Substitutions in an antibody Fv modelled against Nitrospira NSJP_0417

The starting design was an antibody Fv positioned on the UPF0235 protein NSJP_0417 from Nitrospira, possibly a single domain of it. All structures, and the effect of every sequence change, were computed rather than measured. Numbering runs sequentially along each chain.

Target: MTTSLLCDGKDGTVLTIHLQPKSSRTAWVGKRGDALKVRVAAAPVDGEANDALIAFLAGEFDVAARAISIESGFTGRRKRLLIRGVSARQLEARLSRYGWW

Starting design: VH: EVQLVESGGGLVQPKGSLKLSCAASGFTFSDFRMNWVRQAPGKGLEWVARIDYKPFNYATYYADSVKDRFTISRDDSQSMLYLQMNNLKTEDTAMYYCVRPLLIDFSDSSDYSTDYWGQGTLVTVSA VL: DIQMTQSTSSLSASLGDRVTISCRASQDIYFFLNWYQQKPDGTVKVLIYYAKNLASGVPSRFSGSGSGTDYSLTISNLEQEDIATYFCQQQLSFSWTFGGGTKLEIK

This is the structural model for those sequences.
């Protein structure tokens, strides 16, 4: 069973992220298997890196930060985040400008 | 209450310059990307420029019609948005609006589930 | 850029009427479509976001519909205060584009 990097959730879309903390800037790195890789300009403590990731995704998808929650992997680098209010097809359309799929 | 108040418009000759300002209040300005939108007399709405915020390194974007002539900037400590307009042309004559875009949120009473537009400031470019 | 077309530039209707304003995108915009009202005094506000969601403080007589490239704004039970110009706008890209507008007049 493979995990989709974008799949429909209860009230939105679940996105699978591989997080790289302690970078010089926050940015997309690219597709990495069944996940999208994001680097964040935050210390490697989980709270700061998680907050930086949520702020980045909120801005990328035009949602309020409180519409994003970590569903699994709170202390790990591989995370599943629920992004409420948008469908998987809407997120794919928004991300298509990066040419990853 | 969210408020956006534009200023700095006026009459200017072609090739002249103006700097528009937008004073923001009632929200955490540094958490939002901001836009300028304009409307020429009797015409429709045209997006002009966008400036992002800290998570996106304050990146700037411009409509082709104004690129290399206009510069969008912000001062988060004063909650101010700016538009420096150089080498103005008669087609730049318009009402200029400061816009905070909506964000998706789940609360019906959320000030995120709507956008905010200022009242506009008029720029007239004529010989 | 994504072109937005409102084929009807002006529209006349009577109080109490049901009015529909159409908008077409040059490509699929995946419900990233907003409707704006511009009153005669120039004030602009969003009425509908993401094709069908009613913005905060907007009367329920406004509604949005459509998908793909074709979207509509419907005003039921038209009131005097609804005299305005209505613009659609795509938000799929951060380079926003607007339709040309539909001016609504009351007979």
């Amino acid at each position: 069973m493979t995990t989709s990097l974008l799949c429909d959730g209860k009230d939105g879309t679940v996105l699978t992220i591989h997080l790289q903390p302690k970078s010089s800037r926050t940015a997309w790195v690219g597709k990495r298997g069944d996940a999208l890789k994001v680097r964040v300009a935050a210390a490697p403590v989980d709270g700061e890196a998680n907050d930086a990731l949520i702020a980045f995704l909120a801005g990328e998808f035009d949602v309020a930060a409180r519409a994003i929650s970590i569903e699994s992997g709170f202390t790990g680098r591989r995370k599943r985040l629920l992004i409420r209010g948008v469908s998987a097809r809407q997120l794919e359309a928004r991300l298509s400008r990066y040419g990853w799929w | 209450e969210v408020q956006l108040v534009e200023s700095g418009g006026g009459l200017v000759q072609p090739k002249g310059s103006l700097k528009l300002s937008c004073a923001a209040s009632g929200f955490t300005f540094s958490d939002f990307r901001m836009n300028w939108v304009r409307q020429a007399p009797g015409k429709g709405l045209e997006w002009v420029a966008r400036i992002d915020y800290k998570p996106f390194n304050y990146a700037t974007y411009y409509a082709d019609s104004v690129k290399d002539r206009f510069t969008i900037s912000r001062d988060d400590s004063q909650s101010m948005l700016y538009l420096q307009m150089n080498n103005l042309k008669t087609e730049d004559t318009a009402m200029y609006y400061c816009v905070r875009p909506l964000l998706i949120d789940f609360s019906d009473s959320s000030d995120y589930s709507t956008d905010y537009w200022g009242q506009g400031t008029l720029v007239t470019v004529s010989a | 850029d994504i072109q937005m077309t409102q084929s009807t530039s002006s529209l006349s209707a009577s109080l109490g009427d049901r009015v529909t304003i159409s908008c077409r995108a040059s490509q699929d915009i995946y419900f990233f479509l907003n409707w704006y009202q511009q009153k005669p005094d120039g004030t602009v506000k969003v009425l509908i976001y993401y094709a069908k969601n009613l913005a905060s403080g907007v009367p329920s007589r406004f509604s949005g519909s459509g998908s793909g490239t074709d979207y509509s704004l419907t005003i039921s039970n038209l009131e005097q205060e609804d005299i305005a110009t209505y613009f659609c706008q795509q938000q799929l890209s951060f380079s926003w584009t607007f339709g040309g507008g539909t001016k609504l007049e009351i007979k």

Heavy-chain CDR-H3 lay along the target's D62–A64 loop and reached R66, A67, R84 and G85. Heavy-chain R33 formed a salt bridge with target D62, and heavy-chain F56 rested on the helix just before that loop. The light chain covered another target helix, from Q90 to R97. This design served as the current lead at the outset.

With heavy-chain D105→F included, the binder was predicted to fall far behind the current lead. D105, in CDR-H3, had lain against target A64 and R66 and formed a salt bridge with R66. The variant could not be placed reliably, so its contacts were unknown, but phenylalanine has no charge with which to keep that pairing.

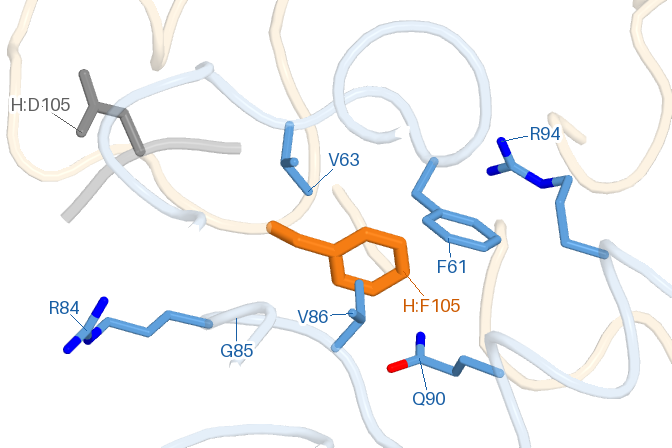
Heavy-chain D105→F, overlaid on the earlier pose near target V63, R84 and G85, with the old side chain gray, the new one orange and target residues blue. The close-ups each come from a single predicted structure, whose polar contacts are dashed; the text counts only contacts that most of the models share.

Variant light-chain L92→Q had lower predicted affinity than the current lead. The CDR-L3 leucine had packed on target A93 and hydrogen-bonded through its backbone to R94. Glutamine instead bonded to the backbone of A93, and light-chain Y30 lost its bond to target Q90. A polar group seemed a poor exchange for nonpolar cover over an alanine.

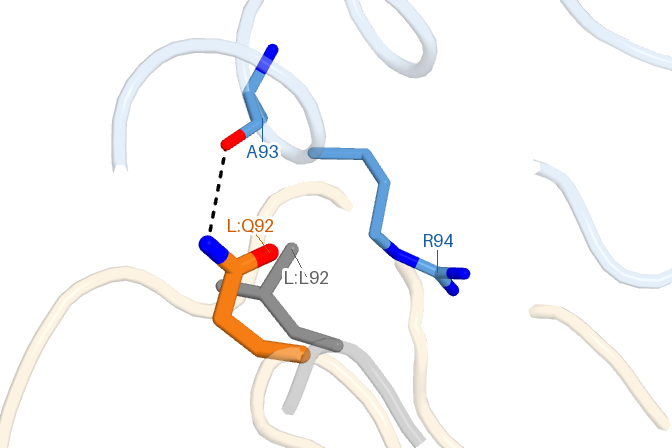
Light-chain L92→Q with target A93 and R94.

Heavy-chain S110→I + light-chain F31→Y was predicted to preserve affinity at about the current lead's level. Isoleucine gave up the serine's hydrogen bond to target R66, but heavy-chain S107 picked one up, possibly compensating. Light-chain position 31 only grazed target Q90 with either ring. The starting design remained the lead.

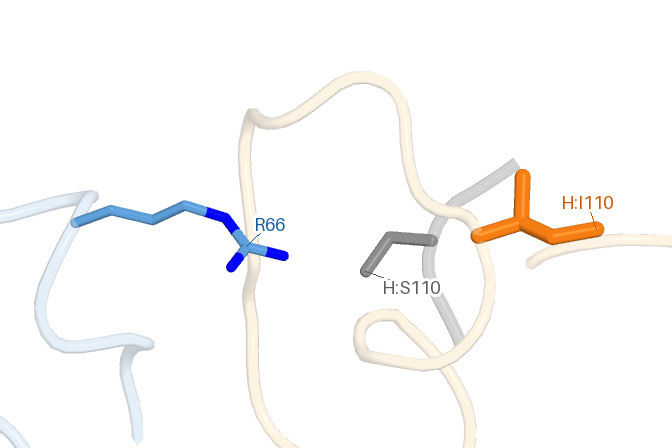
Heavy-chain S110→I with target R66.

The computed effect of heavy-chain I104→Y was a stronger interaction with the target. Both residues paired their backbone with that of target D62 and A64 and packed on V63 and G85, but tyrosine also reached A67 and R84. Its longer, flat side chain probably covered this surface more fully. Light-chain Y50 also gained a bond to the backbone of target D62. This variant became the current lead.

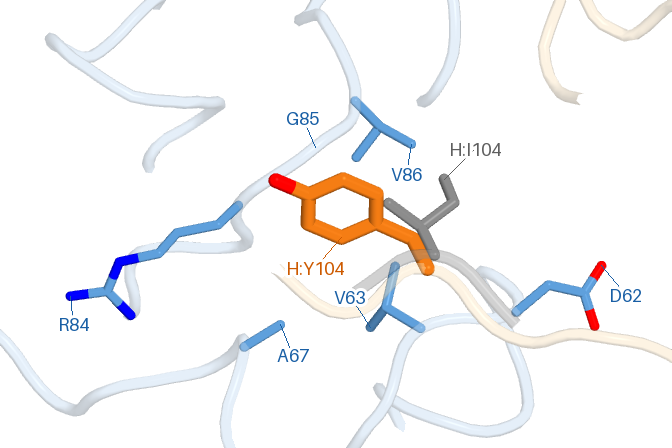
Heavy-chain I104→Y with target D62, V63, A67, R84 and G85.

When light-chain Y30→R was made, predicted recognition deteriorated sharply. The CDR-L1 tyrosine had covered target A93 and bonded through its backbone to Q90. No dependable pose emerged with arginine. A positive charge may be unwelcome there, on a target helix already carrying R89, R94 and R97.

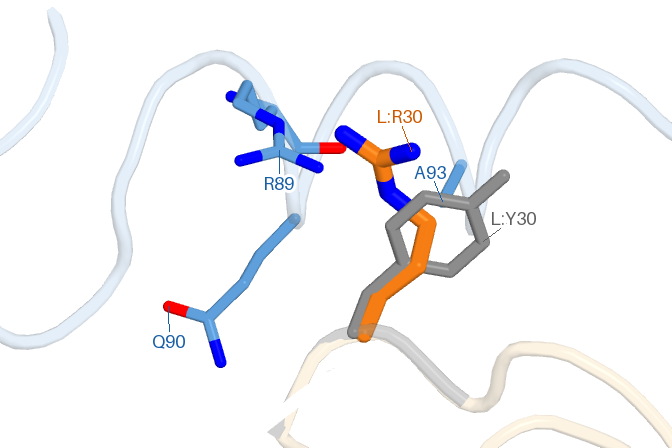
Light-chain Y30→R, overlaid on the earlier pose, with target R89, Q90 and A93.

Logged against the current lead, heavy-chain D105→Q was predicted to be far worse. Its placement on the target was uncertain. Glutamine is polar and much closer to aspartate in size than phenylalanine is, so the shared outcome pointed to loss of the charge opposite target R66 more than to bulk.

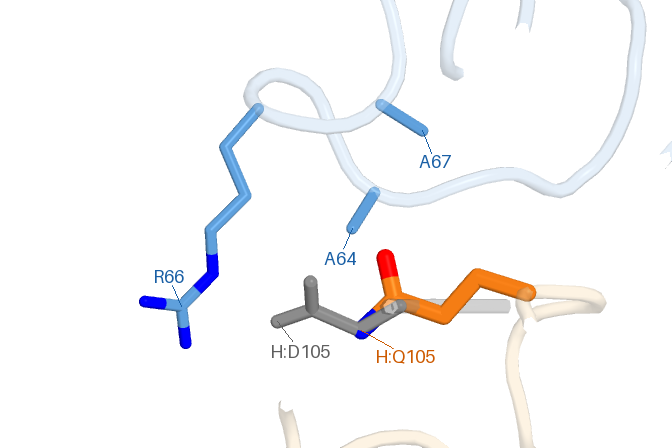
Heavy-chain D105→Q with target A64, R66 and A67.

Carrying light-chain Y30→G, the binder was expected to underperform the current lead by a wide margin. Glycine merely brushed target Q90, keeping neither the backbone bond nor the packing on A93, and heavy-chain Y104 slipped off target A67, R84 and G85. Charge could not explain this one. Taken with the arginine variant, it suggested that the ring itself helped seat CDR-L1.

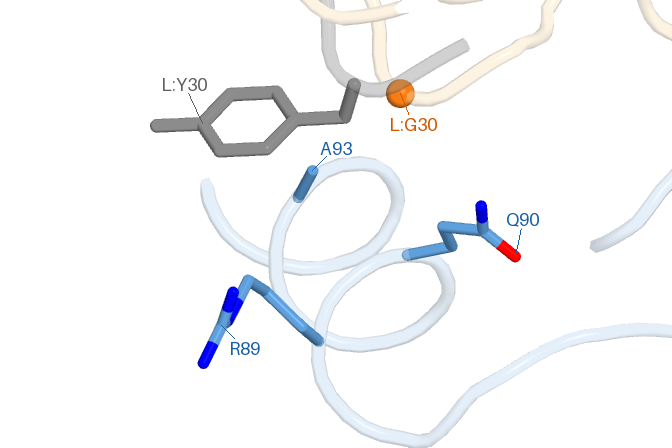
Light-chain Y30→G with target R89, Q90 and A93.

For variant heavy-chain S110→D + light-chain F32→H, predicted affinity dropped far below the current lead's. S110 had only skimmed target R66 in the lead, whereas F32 had packed on Q90 and R94. A smaller, more polar ring might cover those side chains poorly, but with no trustworthy pose and both substitutions present, the cause stayed open.

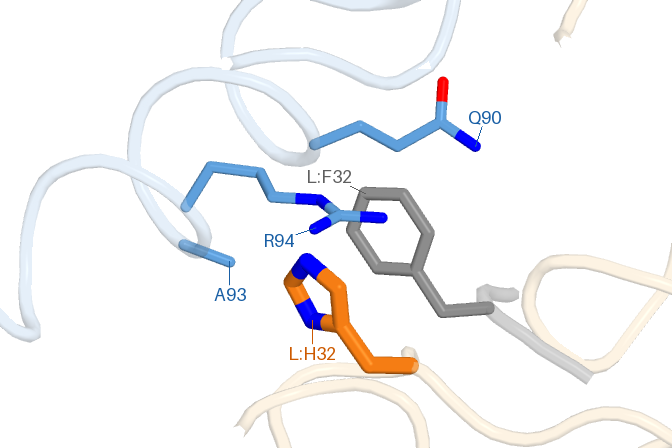
Light-chain F32→H with target Q90, A93 and R94.

Heavy-chain Y104→W, compared with the current lead, was predicted to reduce affinity. Tryptophan kept the backbone pairing with target D62 and A64 and the packing on V63, but lost A67, R84 and G85. The broader double ring apparently could not settle where tyrosine had.

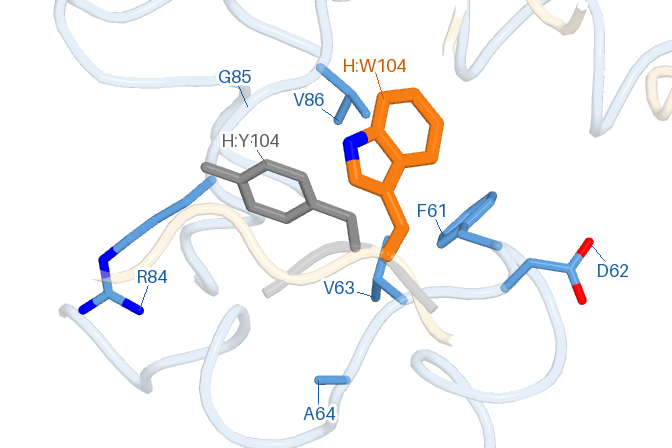
Heavy-chain Y104→W with target D62, V63, A64, R84 and G85.

In the calculations, heavy-chain L103→S + light-chain L92→Q greatly weakened the interaction. L103 had spanned target D62, V63 and A64, while serine scarcely reached D62. Q92 made only glancing contact with target A93, S96 and R97, and heavy-chain Y104 and D105 lost some packing. Since L92→Q alone had cost less, shortening L103 probably added to the loss.

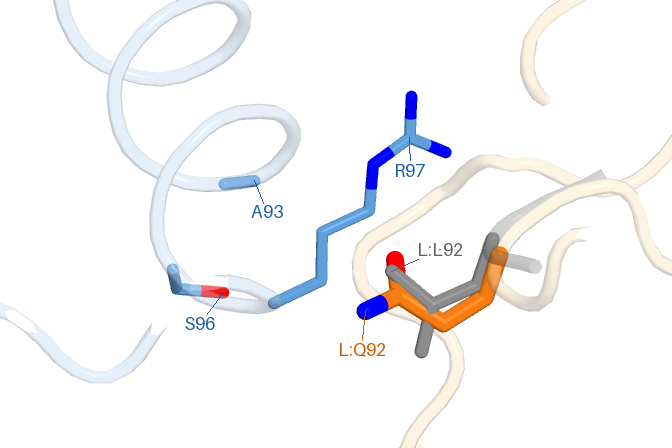
Light-chain L92→Q with target A93, S96 and R97, the earlier binder overlaid on the new pose.

Once heavy-chain L103→E + light-chain D28→Y was introduced, modelled recognition declined steeply. The complex had no well-defined arrangement. D28 had been marginal, just touching target R89, whereas glutamate would replace the leucine's packing with an acid beside target D62. That made L103→E the likelier cause, though it was not tested alone.

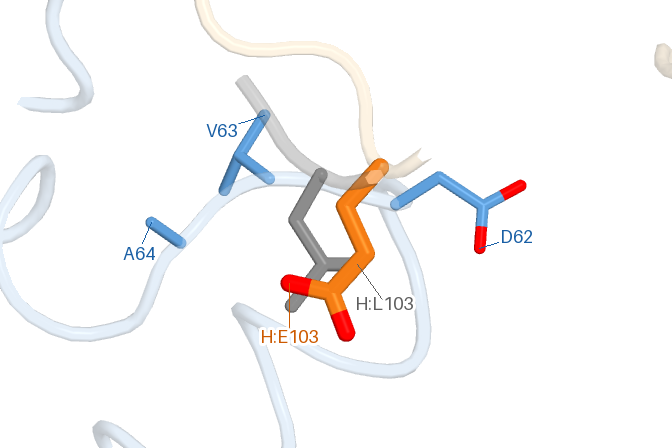
Heavy-chain L103→E with target D62, V63 and A64.

The entry for light-chain F32→T showed worse predicted binding than the current lead. Threonine still met target Q90 but no longer packed on R94, and heavy-chain Y104 lost target A67 and R84. A short, branched side chain seemed unable to span the helix as the ring had.

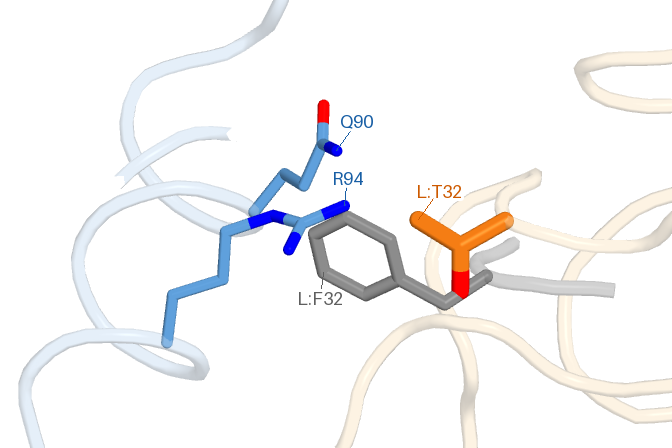
Light-chain F32→T with target Q90 and R94.

With heavy-chain Y104→W + light-chain Q91→I in place, the binder was predicted to trail the current lead. Tryptophan reached target G85 and bonded to the backbone of R84, but again missed A67. In CDR-L3, isoleucine kept the backbone bond to target R94 and lost the glutamine's hydrogen bond to D62. The outcome resembled Y104→W alone, leaving the value of Q91 unclear.

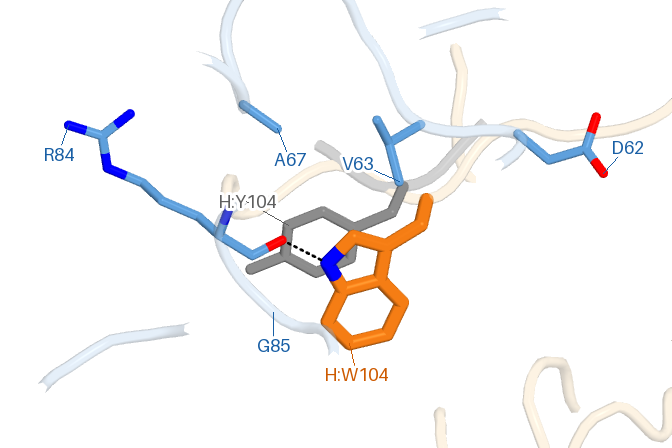
Heavy-chain Y104→W with target D62, V63, A67, R84 and G85.

Variant heavy-chain D105→M + light-chain D28→L showed a large decrease in computed affinity. Methionine still packed on target A64 and R66, but without a salt bridge, and neighbouring heavy-chain L103 and Y104 lost packing. L28 made no lasting contact. Its share was not isolated, but the result agreed with the earlier uncharged replacements of D105.

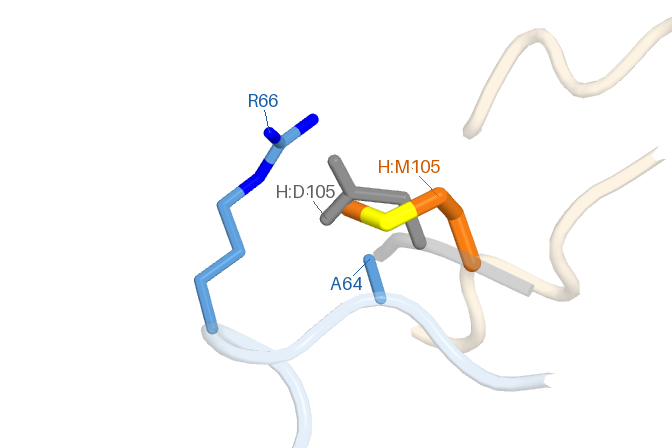
Heavy-chain D105→M with target A64 and R66.

Light-chain F32→Y was predicted to leave affinity about level with the current lead. Tyrosine retained the packing on target Q90 and R94 and added a hydrogen bond to the backbone of Q90. The ring appeared to matter, while the hydroxyl brought no clear benefit, and F32 was kept.

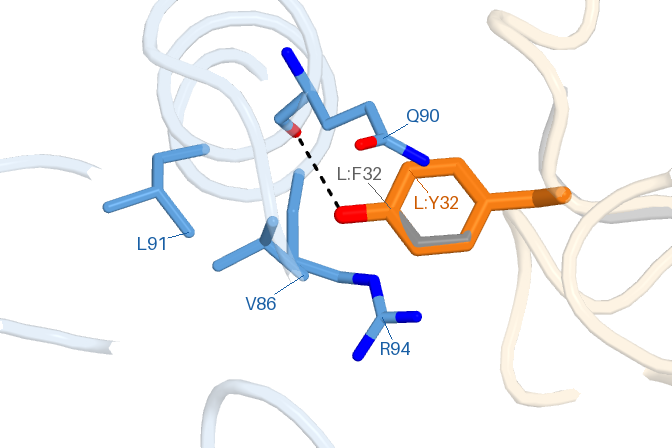
Light-chain F32→Y with target V86, Q90, L91 and R94.

The modelled effect of heavy-chain Y104→W + heavy-chain S110→A was a weaker interaction. Tryptophan packed on target V63, G85 and V86 but not on A67 or R84, while alanine, like serine, only grazed R66. None of the tryptophan variants had reproduced the tyrosine's packing on A67 and R84.

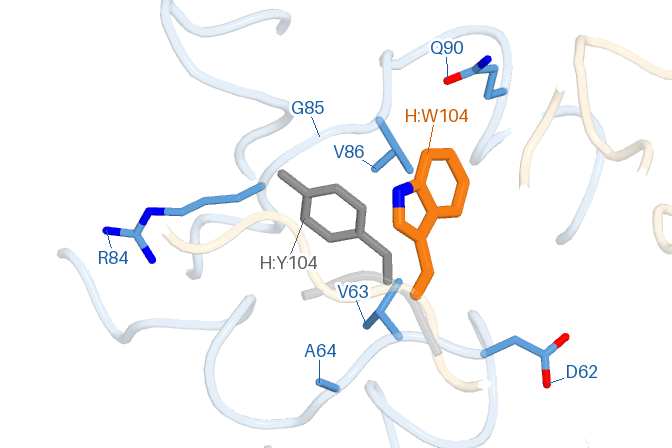
Heavy-chain Y104→W with target V63, R84, G85 and V86.

When light-chain F31→L + light-chain Y50→F was made, predicted recognition improved. Position 31 stayed at the fringe of target Q90. In CDR-L2, F50 kept the packing on target V86 but gave up the tyrosine's hydrogen bonds to the backbone of F61 and D62. The contacts did not explain the gain, and neither substitution could be credited alone. Both were carried forward in the current lead.

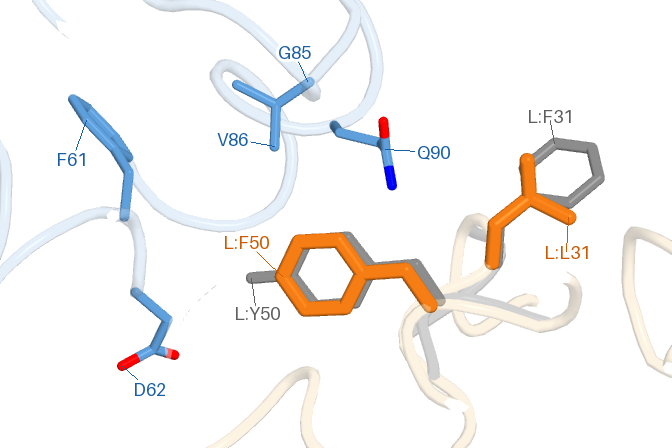
Light-chain Y50→F and F31→L with target F61, D62, V86 and Q90.

Logged against the current lead, heavy-chain F56→R was predicted to be better. In CDR-H2, arginine kept the ring's packing on target F56, G59 and E60, and added a salt bridge to E60 and a hydrogen bond to the backbone of target F56. Heavy-chain Y53 gained bonds to the backbone of target A55 and G59, and heavy-chain P55 settled on A55. Arginine probably suited this helix end because its long stem could pack while its charged tip met the acid. The substitution was retained.

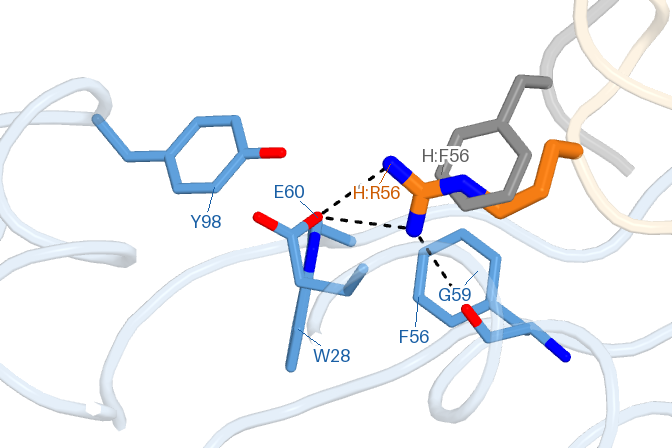
Heavy-chain F56→R with target W28, F56, G59, E60 and Y98.

The best design overall carried heavy-chain F56→R + I104→Y and light-chain F31→L + Y50→F. It had a confidently modelled interface and was predicted to bind far better than the start.

Final design: VH: EVQLVESGGGLVQPKGSLKLSCAASGFTFSDFRMNWVRQAPGKGLEWVARIDYKPRNYATYYADSVKDRFTISRDDSQSMLYLQMNNLKTEDTAMYYCVRPLLYDFSDSSDYSTDYWGQGTLVTVSA VL: DIQMTQSTSSLSASLGDRVTISCRASQDIYLFLNWYQQKPDGTVKVLIYFAKNLASGVPSRFSGSGSGTDYSLTISNLEQEDIATYFCQQQLSFSWTFGGGTKLEIK

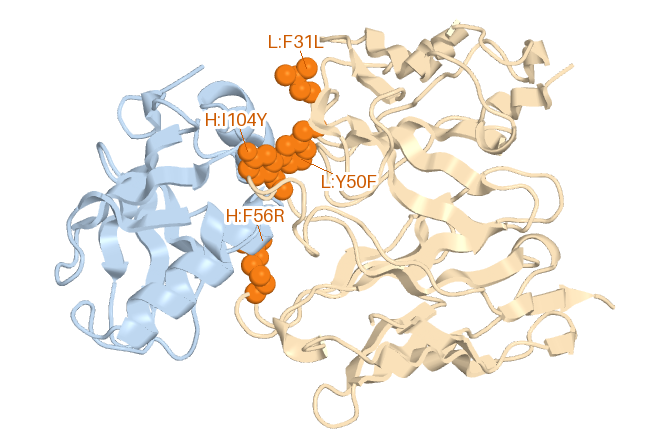
The final complex, with the target pale blue, the binder pale orange and side chains that differ from the start as orange spheres.

The predictions favored a CDR-H3 fitted closely to the target's D62–A64 loop. That meant leucine at heavy-chain 103, tyrosine at 104 pairing its backbone with the loop and reaching toward target R84 and G85, and aspartate at 105 opposite target R66. They also favored positive charge facing the target's acids: heavy-chain R56 at E60, and heavy-chain R33 and R50 at D62, although the latter pair was never varied. Along the target's Q90–R97 helix, they favored tyrosine at light-chain 30, phenylalanine or tyrosine at 32 and leucine at 92. Light-chain L31 and F50 were favored as a pair.

The predictions argued against uncharged residues at heavy-chain 105, tryptophan at heavy-chain 104, removal of the ring at light-chain 30 or 32, and glutamine at light-chain 92. Polar residues at heavy-chain 103 also looked costly, though they were seen only in combinations. An added hydrogen bond did not by itself raise predicted affinity, and the favored interface combined close packing with complementary charge.